The target was ribosomal RNA large subunit methyltransferase H: MKIHIIARGRIGRSPEGELVERYMKRLSWPYRITELPDRASNAPLPPAPPHSITVAMDEKGKTWRSMEFAQKIGNWQDEGRSEIRFLIGAADGLREEERAAADMYFAFGAATWPHMLARAMLAEQLWRASAILSGHPYHREG

The starting binder was an antibody Fv: VH: QVQLVQSGAEVKKPGSSVKVSCKASGGTLVNYPVHWVRQAPGQGLEWIGRILASKDETNYNQKFKGRATITADKSTSTAYMELSSLRSEDTAVYYCARVQYSLLGAMAYWGQGTLVTVSS VL: QIQLTQSPSSLSASVGDRVTITCSASSSVNLFYWYQQKPGKAPKAWIYYASSLVSGVPSRFSGSGSGTDYTLTISSLQPEDFATYYCQQLSSSTVTFGGGTKVEIK

Predicted structure:
Amino acid sequence: MKIHIIARGRIGRSPEGELVERYMKRLSWPYRITELPDRASNAPLPPAPPHSITVAMDEKGKTWRSMEFAQKIGNWQDEGRSEIRFLIGAADGLREEERAAADMYFAFGAATWPHMLARAMLAEQLWRASAILSGHPYHREG
Amino acid sequence: QVQLVQSGAEVKKPGSSVKVSCKASGGTLVNYPVHWVRQAPGQGLEWIGRILASKDETNYNQKFKGRATITADKSTSTAYMELSSLRSEDTAVYYCARVQYSLLGAMAYWGQGTLVTVSS
Amino acid sequence: QIQLTQSPSSLSASVGDRVTITCSASSSVNLFYWYQQKPGKAPKAWIYYASSLVSGVPSRFSGSGSGTDYTLTISSLQPEDFATYYCQQLSSSTVTFGGGTKVEIK
């Protein structure tokens, strides 16, 4: 199973970009990050592989505790899903066609987050899920 | 459905080594932690160690460090546990177990067990 | 290294009795499991995440606890519940089992 982050906008050497790199390199899964142009009118999403899941990062999406998020990923891994794709829109959010391509919607609580910080938060949550599923150390919430 | 098939029973002399194999059918071991657990006659379960082959990561119970070596062959989806410098106290049934991630890493699939008898 | 102290080591009870098994960890644990083992058989995953039943486990079984103290309860013991039950923790990619509780039916 592969993790694929598909995000609009270049994160560069920002503090958020350093966090993304730090967390993603610790994952127990193979991963890829695809950065699409913010304003390219014809920059389509990469085609979805067979047996993949596409999750849109959207403030109106469902919220899960870290253990629930880990269990969702664990279910997909046990089902033999080839790739889990996470879509992060530009500063103005996801396009309608990107929302239509998603199998589900996920949010980091009720608050609105800058899209580059949301990318770093996703990377941290993916690392935390990989740690939970493999039994590596992580801080317990609560 | 995933099934784990272990190598057959072995009788060993003290001071020798044993290598037990665990092969998956109907699934894979490569992307899953695979644990080795033993049970001496009339005793409880004792964890030996685990391997995550996709990351070349191993972790051992400190009691077995220096004696146990856990490896895997990714191409055949087979895990191995080798125990050296065998003693009579190492007489046990040796199990391999693969986790299920939807159960948050519970050991859901167990091999049939391999009896290793260490006697003079 | 986290130690699990399981109690009692054995018990006898009648069909219909409420049975409680406890497991105490030497320090706080994150992931906690129970296994059932019948003689001559490999263990079976029974309860995961302290309280979630594995598919097919009868609803008379329950698990509870957090931190260091965990409990497995059988609300109305049945003859097929004769087995040894083991608690297990997972922390820092290492595993510890409790010593087991043998449940015998009178």

Binder residues are marked HC for the heavy chain or LC for the light chain, and unmarked residues belong to the target. Numbering runs sequentially along each chain and follows no antibody scheme. Every structure and effect on binding described here came from computation, not experiment.

The site combined helical residues (M67, Q71, G74, N75, Q77, D78 and I132 to S134) with loop residues (L27, S28 and G135 to P137). In the starting model, the heavy chain made most of the contacts from Q71 to D78, while the light chain reached M67, Q71 and the loop around G135. Each trial was built on, and compared with, the best design so far, called the working design.

## Trial 1: HC Y101K

Per the model, HC Y101K probably impaired recognition of the target severely. In CDR-H3, the tyrosine had rested against G74, Q77 and L133 while its backbone hydrogen-bonded to D78. The lysine variant could not be placed reliably on the target. A flexible, charged chain was presumably a poor substitute for a broad ring lying across two helical segments.

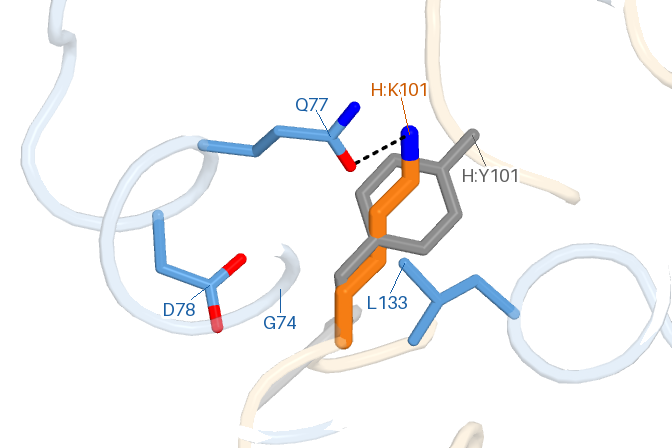
HC Y101K beside G74, Q77, D78 and L133, with the old side chain in gray, the new one in orange and target residues in blue. Here and below, any dashes link polar atoms that lie close in one sampled model; the description keeps to bonds found in a majority of the models.

## Trial 2: HC Y32L and LC S93R

The predicted outcome of HC Y32L with LC S93R was a much less stable complex. HC Y32, in CDR-H1, had hydrogen-bonded to D78 and the backbone of Q77, and LC S93, in CDR-L3, had bonded backbone to backbone with G135. No dependable binding geometry emerged for the variant. A leucine side chain cannot form hydrogen bonds, and arginine may have crowded the target loop, but the two effects could not be separated.

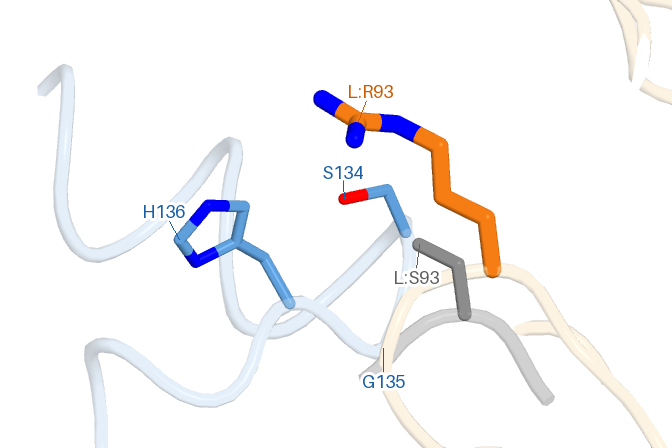
LC S93R beside S134, G135 and H136.

## Trial 3: LC Y49R

With LC Y49R, computed binding came out weaker than for the working design. The CDR-L2 tyrosine had lain against M67, and the variant's position on the target was uncertain. Methionine pairs well with aromatic rings, so a charged side chain was probably less suited to this patch.

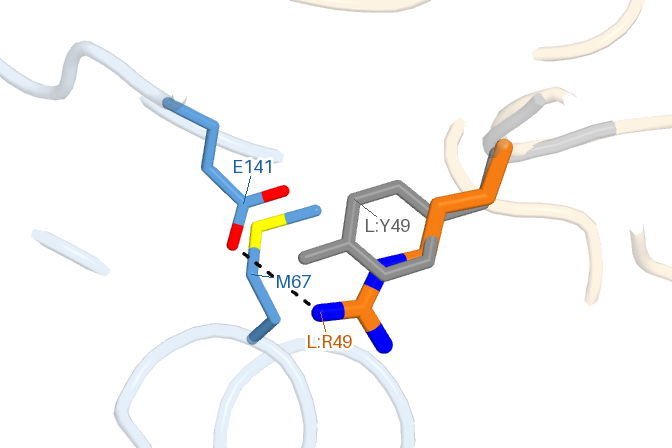
LC Y49R with M67 and E141.

## Trial 4: LC L31K

The binder was changed by LC L31K, and a large impairment of predicted binding followed. This CDR-L1 leucine had only grazed M67 and I132, and the lysine variant yielded no trustworthy model of the complex. Such faint contacts did not explain so large an effect, although placing a charge near two hydrophobic residues may have been costly.

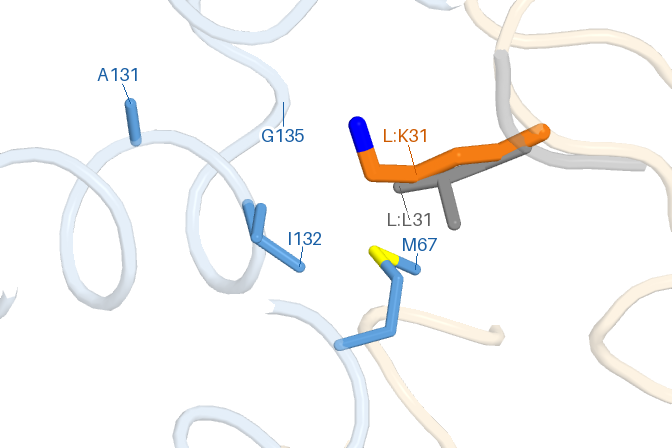
LC L31K with M67, A131, I132 and G135.

## Trial 5: HC S102P

According to the model, HC S102P probably weakened recognition greatly. The CDR-H3 serine had touched N75, hydrogen-bonded through its backbone to Q71 and D78, and added a side-chain bond to D78. The variant had no well-defined placement. Proline lacks both an amide hydrogen and a hydroxyl, and it restricts the backbone, so it likely disrupted this network.

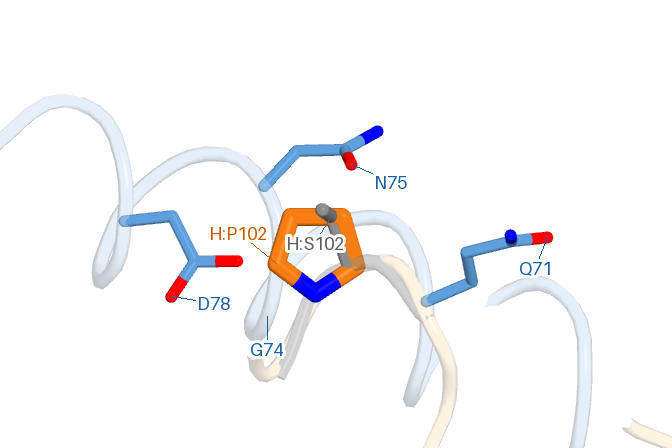
HC S102P, laid onto the earlier design's pose, with Q71, G74, N75 and D78.

## Trial 6: HC Q100G

The modelled outcome of HC Q100G was a destabilized complex, so the starting sequence remained the working design. Glutamine and glycine alike only brushed D78. Elsewhere, HC S102 gained packing against D78 and HC L104 against A70, while LC S92 lost contact with P137. These shifts did not clearly account for the result, though glycine may have made CDR-H3 too flexible.

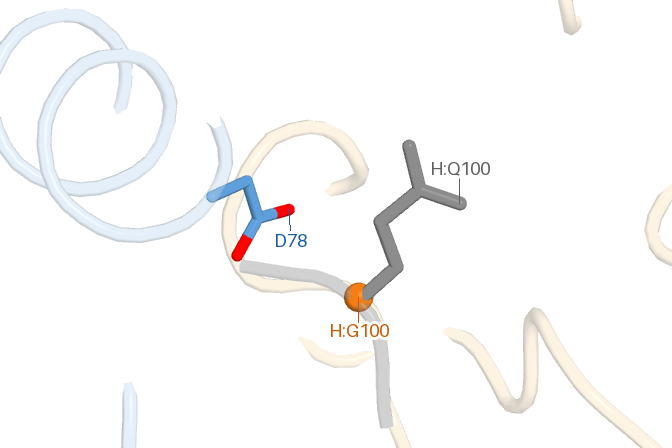
HC Q100G beside D78.

## Trial 7: HC Q100L and LC S93G

With HC Q100L and LC S93G, predicted binding came out stronger than for the working design. The leucine settled against D78, which glutamine had scarcely reached, and the glycine kept the backbone hydrogen bond to G135. HC R50 also gained a hydrogen bond to the backbone of S134, and HC S102 gained packing against D78.

Leucine may have filled the space beside D78 better than glutamine or glycine, while the bond at LC position 93 evidently needed no side chain. Neither mutation could be credited alone, and both were carried forward.

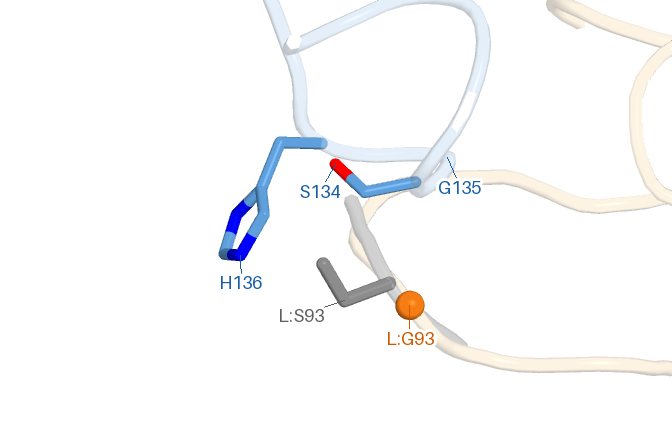
LC S93G beside S134, G135 and H136.

## Trial 8: LC N30F

The binder was next changed by LC N30F, and the computed effect on binding was an enhancement. This CDR-L1 asparagine had touched Y138 at the start but had no persistent contact in the working design. Phenylalanine lay against I132, although HC S102 lost its packing against D78. The ring probably helped by covering a hydrophobic side chain that the small, polar asparagine had not engaged. The mutation joined the working design.

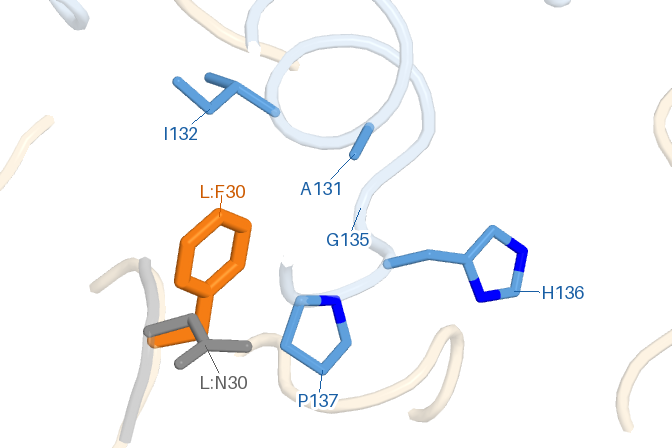
LC N30F with A131, I132, G135, H136 and P137.

## Trial 9: LC F30E and LC S92Y

Per the model, LC F30E with LC S92Y probably impaired recognition. Glutamate gave up the contact with I132. In CDR-L3, tyrosine lost the serine's backbone hydrogen bond to G135 and only skimmed H136 and P137. A hydrogen bond from HC K55 to the L27 backbone and packing of LC L31 against M67 were gained but apparently did not compensate. Either mutation, or both, could have been responsible.

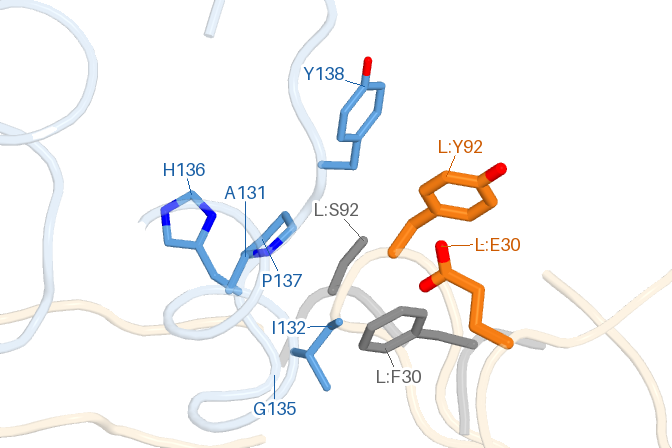
LC F30E and LC S92Y with A131, I132 and G135 to Y138.

## Trial 10: LC S92P and LC T94S

The expected outcome of LC S92P with LC T94S was a less stable complex. Proline touched P137 and H139, but the backbone bonds to G135 from LC positions 92 and 93 both disappeared, as did the bond from HC R50 to S134. Neither residue at LC position 94 made lasting contact with the target. Proline plausibly reshaped CDR-L3, although an indirect effect of LC T94S could not be excluded.

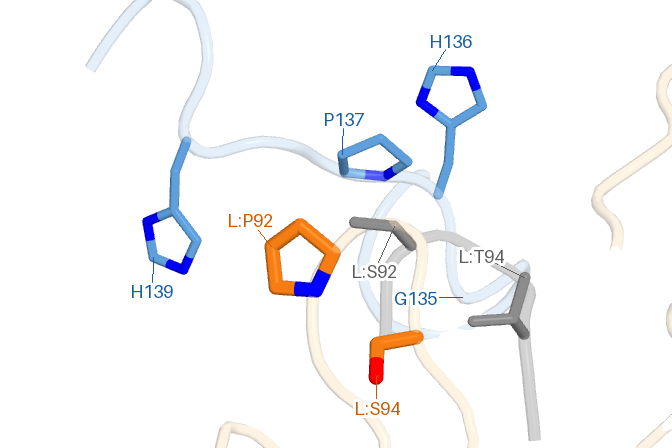
LC S92P and LC T94S with G135, H136, P137 and H139.

## Trial 11: HC Y32K and HC S102L

With HC Y32K and HC S102L, modelled binding came out weaker than for the working design. Lysine replaced the tyrosine's hydrogen bond to D78 with a salt bridge. Leucine kept the backbone bonds to Q71 and D78 and the contact with N75, but lost the serine's side-chain bond to D78. The HC N31 backbone gained a bond to Q77, while HC R50 lost its bond to S134. The result suggested that neutral hydroxyls suited D78 better than this combination, perhaps because a salt bridge must repay the cost of stripping water from its charges.

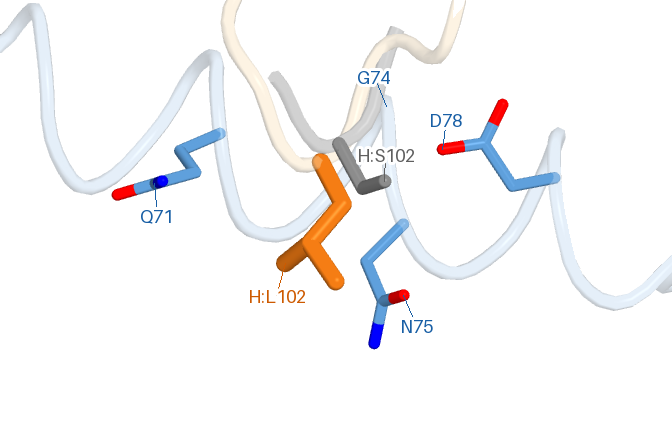
HC S102L with Q71, G74, N75 and D78.

## Trial 12: LC Y49W and LC L90Y

The binder was changed by LC Y49W and LC L90Y, and what followed was a predicted impairment of binding. Tryptophan preserved the contact with M67. The new CDR-L3 tyrosine lay against G135, as leucine had, and added hydrogen bonds to the backbones of G135 and H136, but LC G93 lost its own bond to G135. The larger residue may have displaced the loop, or tryptophan may have fitted less well. The pair was not retained.

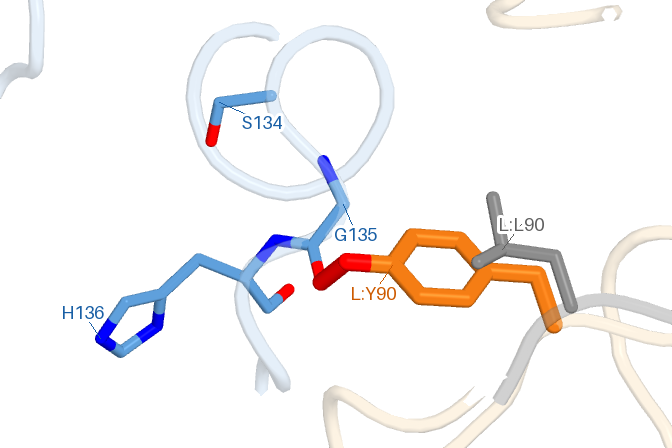
LC L90Y beside S134, G135 and H136.

## Trial 13: HC P33F

In the model, HC P33F probably enhanced recognition of the target. The CDR-H1 proline had made no consistent contact, whereas phenylalanine pressed against S134. In addition, the HC N31 backbone bonded to Q77, HC S102 regained its packing against D78, and LC F30 reached H136. The ring probably filled unused space, and removing proline may also have let the loop adjust. The mutation was carried forward.

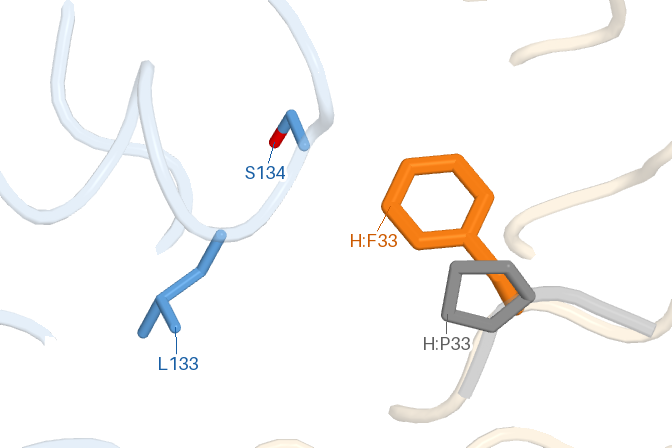
HC P33F beside L133 and S134.

## Trial 14: LC S92T

The computed outcome of LC S92T was a complex of about the same stability. Threonine kept the backbone bond to G135 and added contact with P137. The tyrosine and proline variants had both lost that bond, which suggested that it mattered more than touching P137. The working design kept its serine.

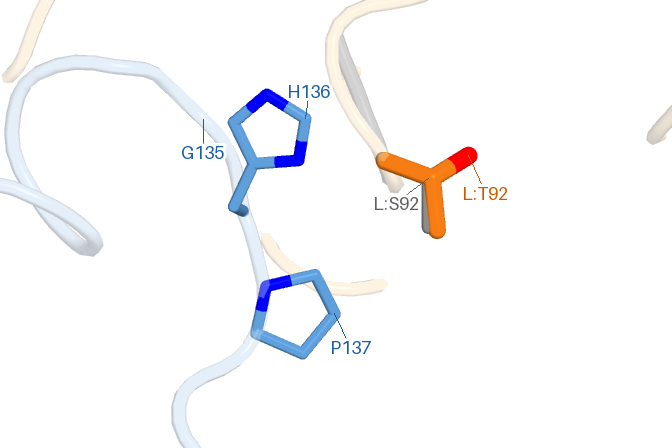
LC S92T with G135, H136 and P137.

## The resulting design

The best design carried HC P33F, HC Q100L, LC N30F and LC S93G, and its predicted binding was far better than that of the starting antibody.

Its sequence was: VH: QVQLVQSGAEVKKPGSSVKVSCKASGGTLVNYFVHWVRQAPGQGLEWIGRILASKDETNYNQKFKGRATITADKSTSTAYMELSSLRSEDTAVYYCARVLYSLLGAMAYWGQGTLVTVSS VL: QIQLTQSPSSLSASVGDRVTITCSASSSVFLFYWYQQKPGKAPKAWIYYASSLVSGVPSRFSGSGSGTDYTLTISSLQPEDFATYYCQQLSSGTVTFGGGTKVEIK

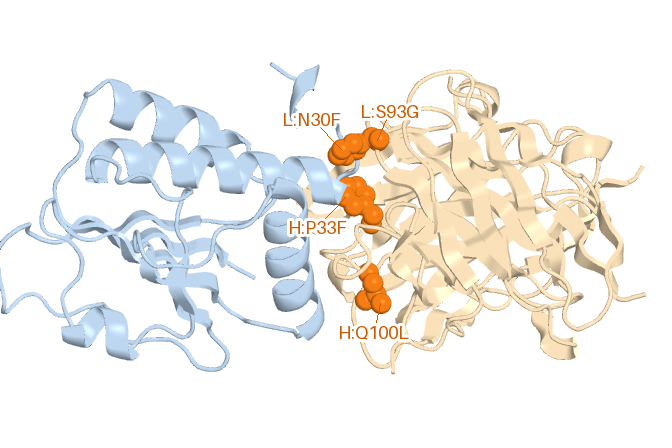
The final complex, with the target in pale blue, the binder in pale orange and side chains that differ from the start as orange spheres.

Around Q71 to D78, the predictions favored an aromatic ring at HC 101 and hydroxyl-bearing residues at HC 32 and HC 102, with LC Y48 and HC L104 engaging Q71. At G135, they favored small residues at LC 92 and LC 93 that preserved both backbone hydrogen bonds, with leucine alongside at LC 90. Around these anchors, they preferred aromatic packing: phenylalanine at LC 30 against I132, phenylalanine at HC 33 against S134, and tyrosine at LC 49 against M67. Leucine at HC 100 was favored together with glycine at LC 93.

The predictions argued against positive charge at HC 101, LC 31 and LC 49, proline at HC 102 and glycine at HC 100. They also disfavored combinations that gained new contacts while giving up existing hydrogen bonds to D78 or G135.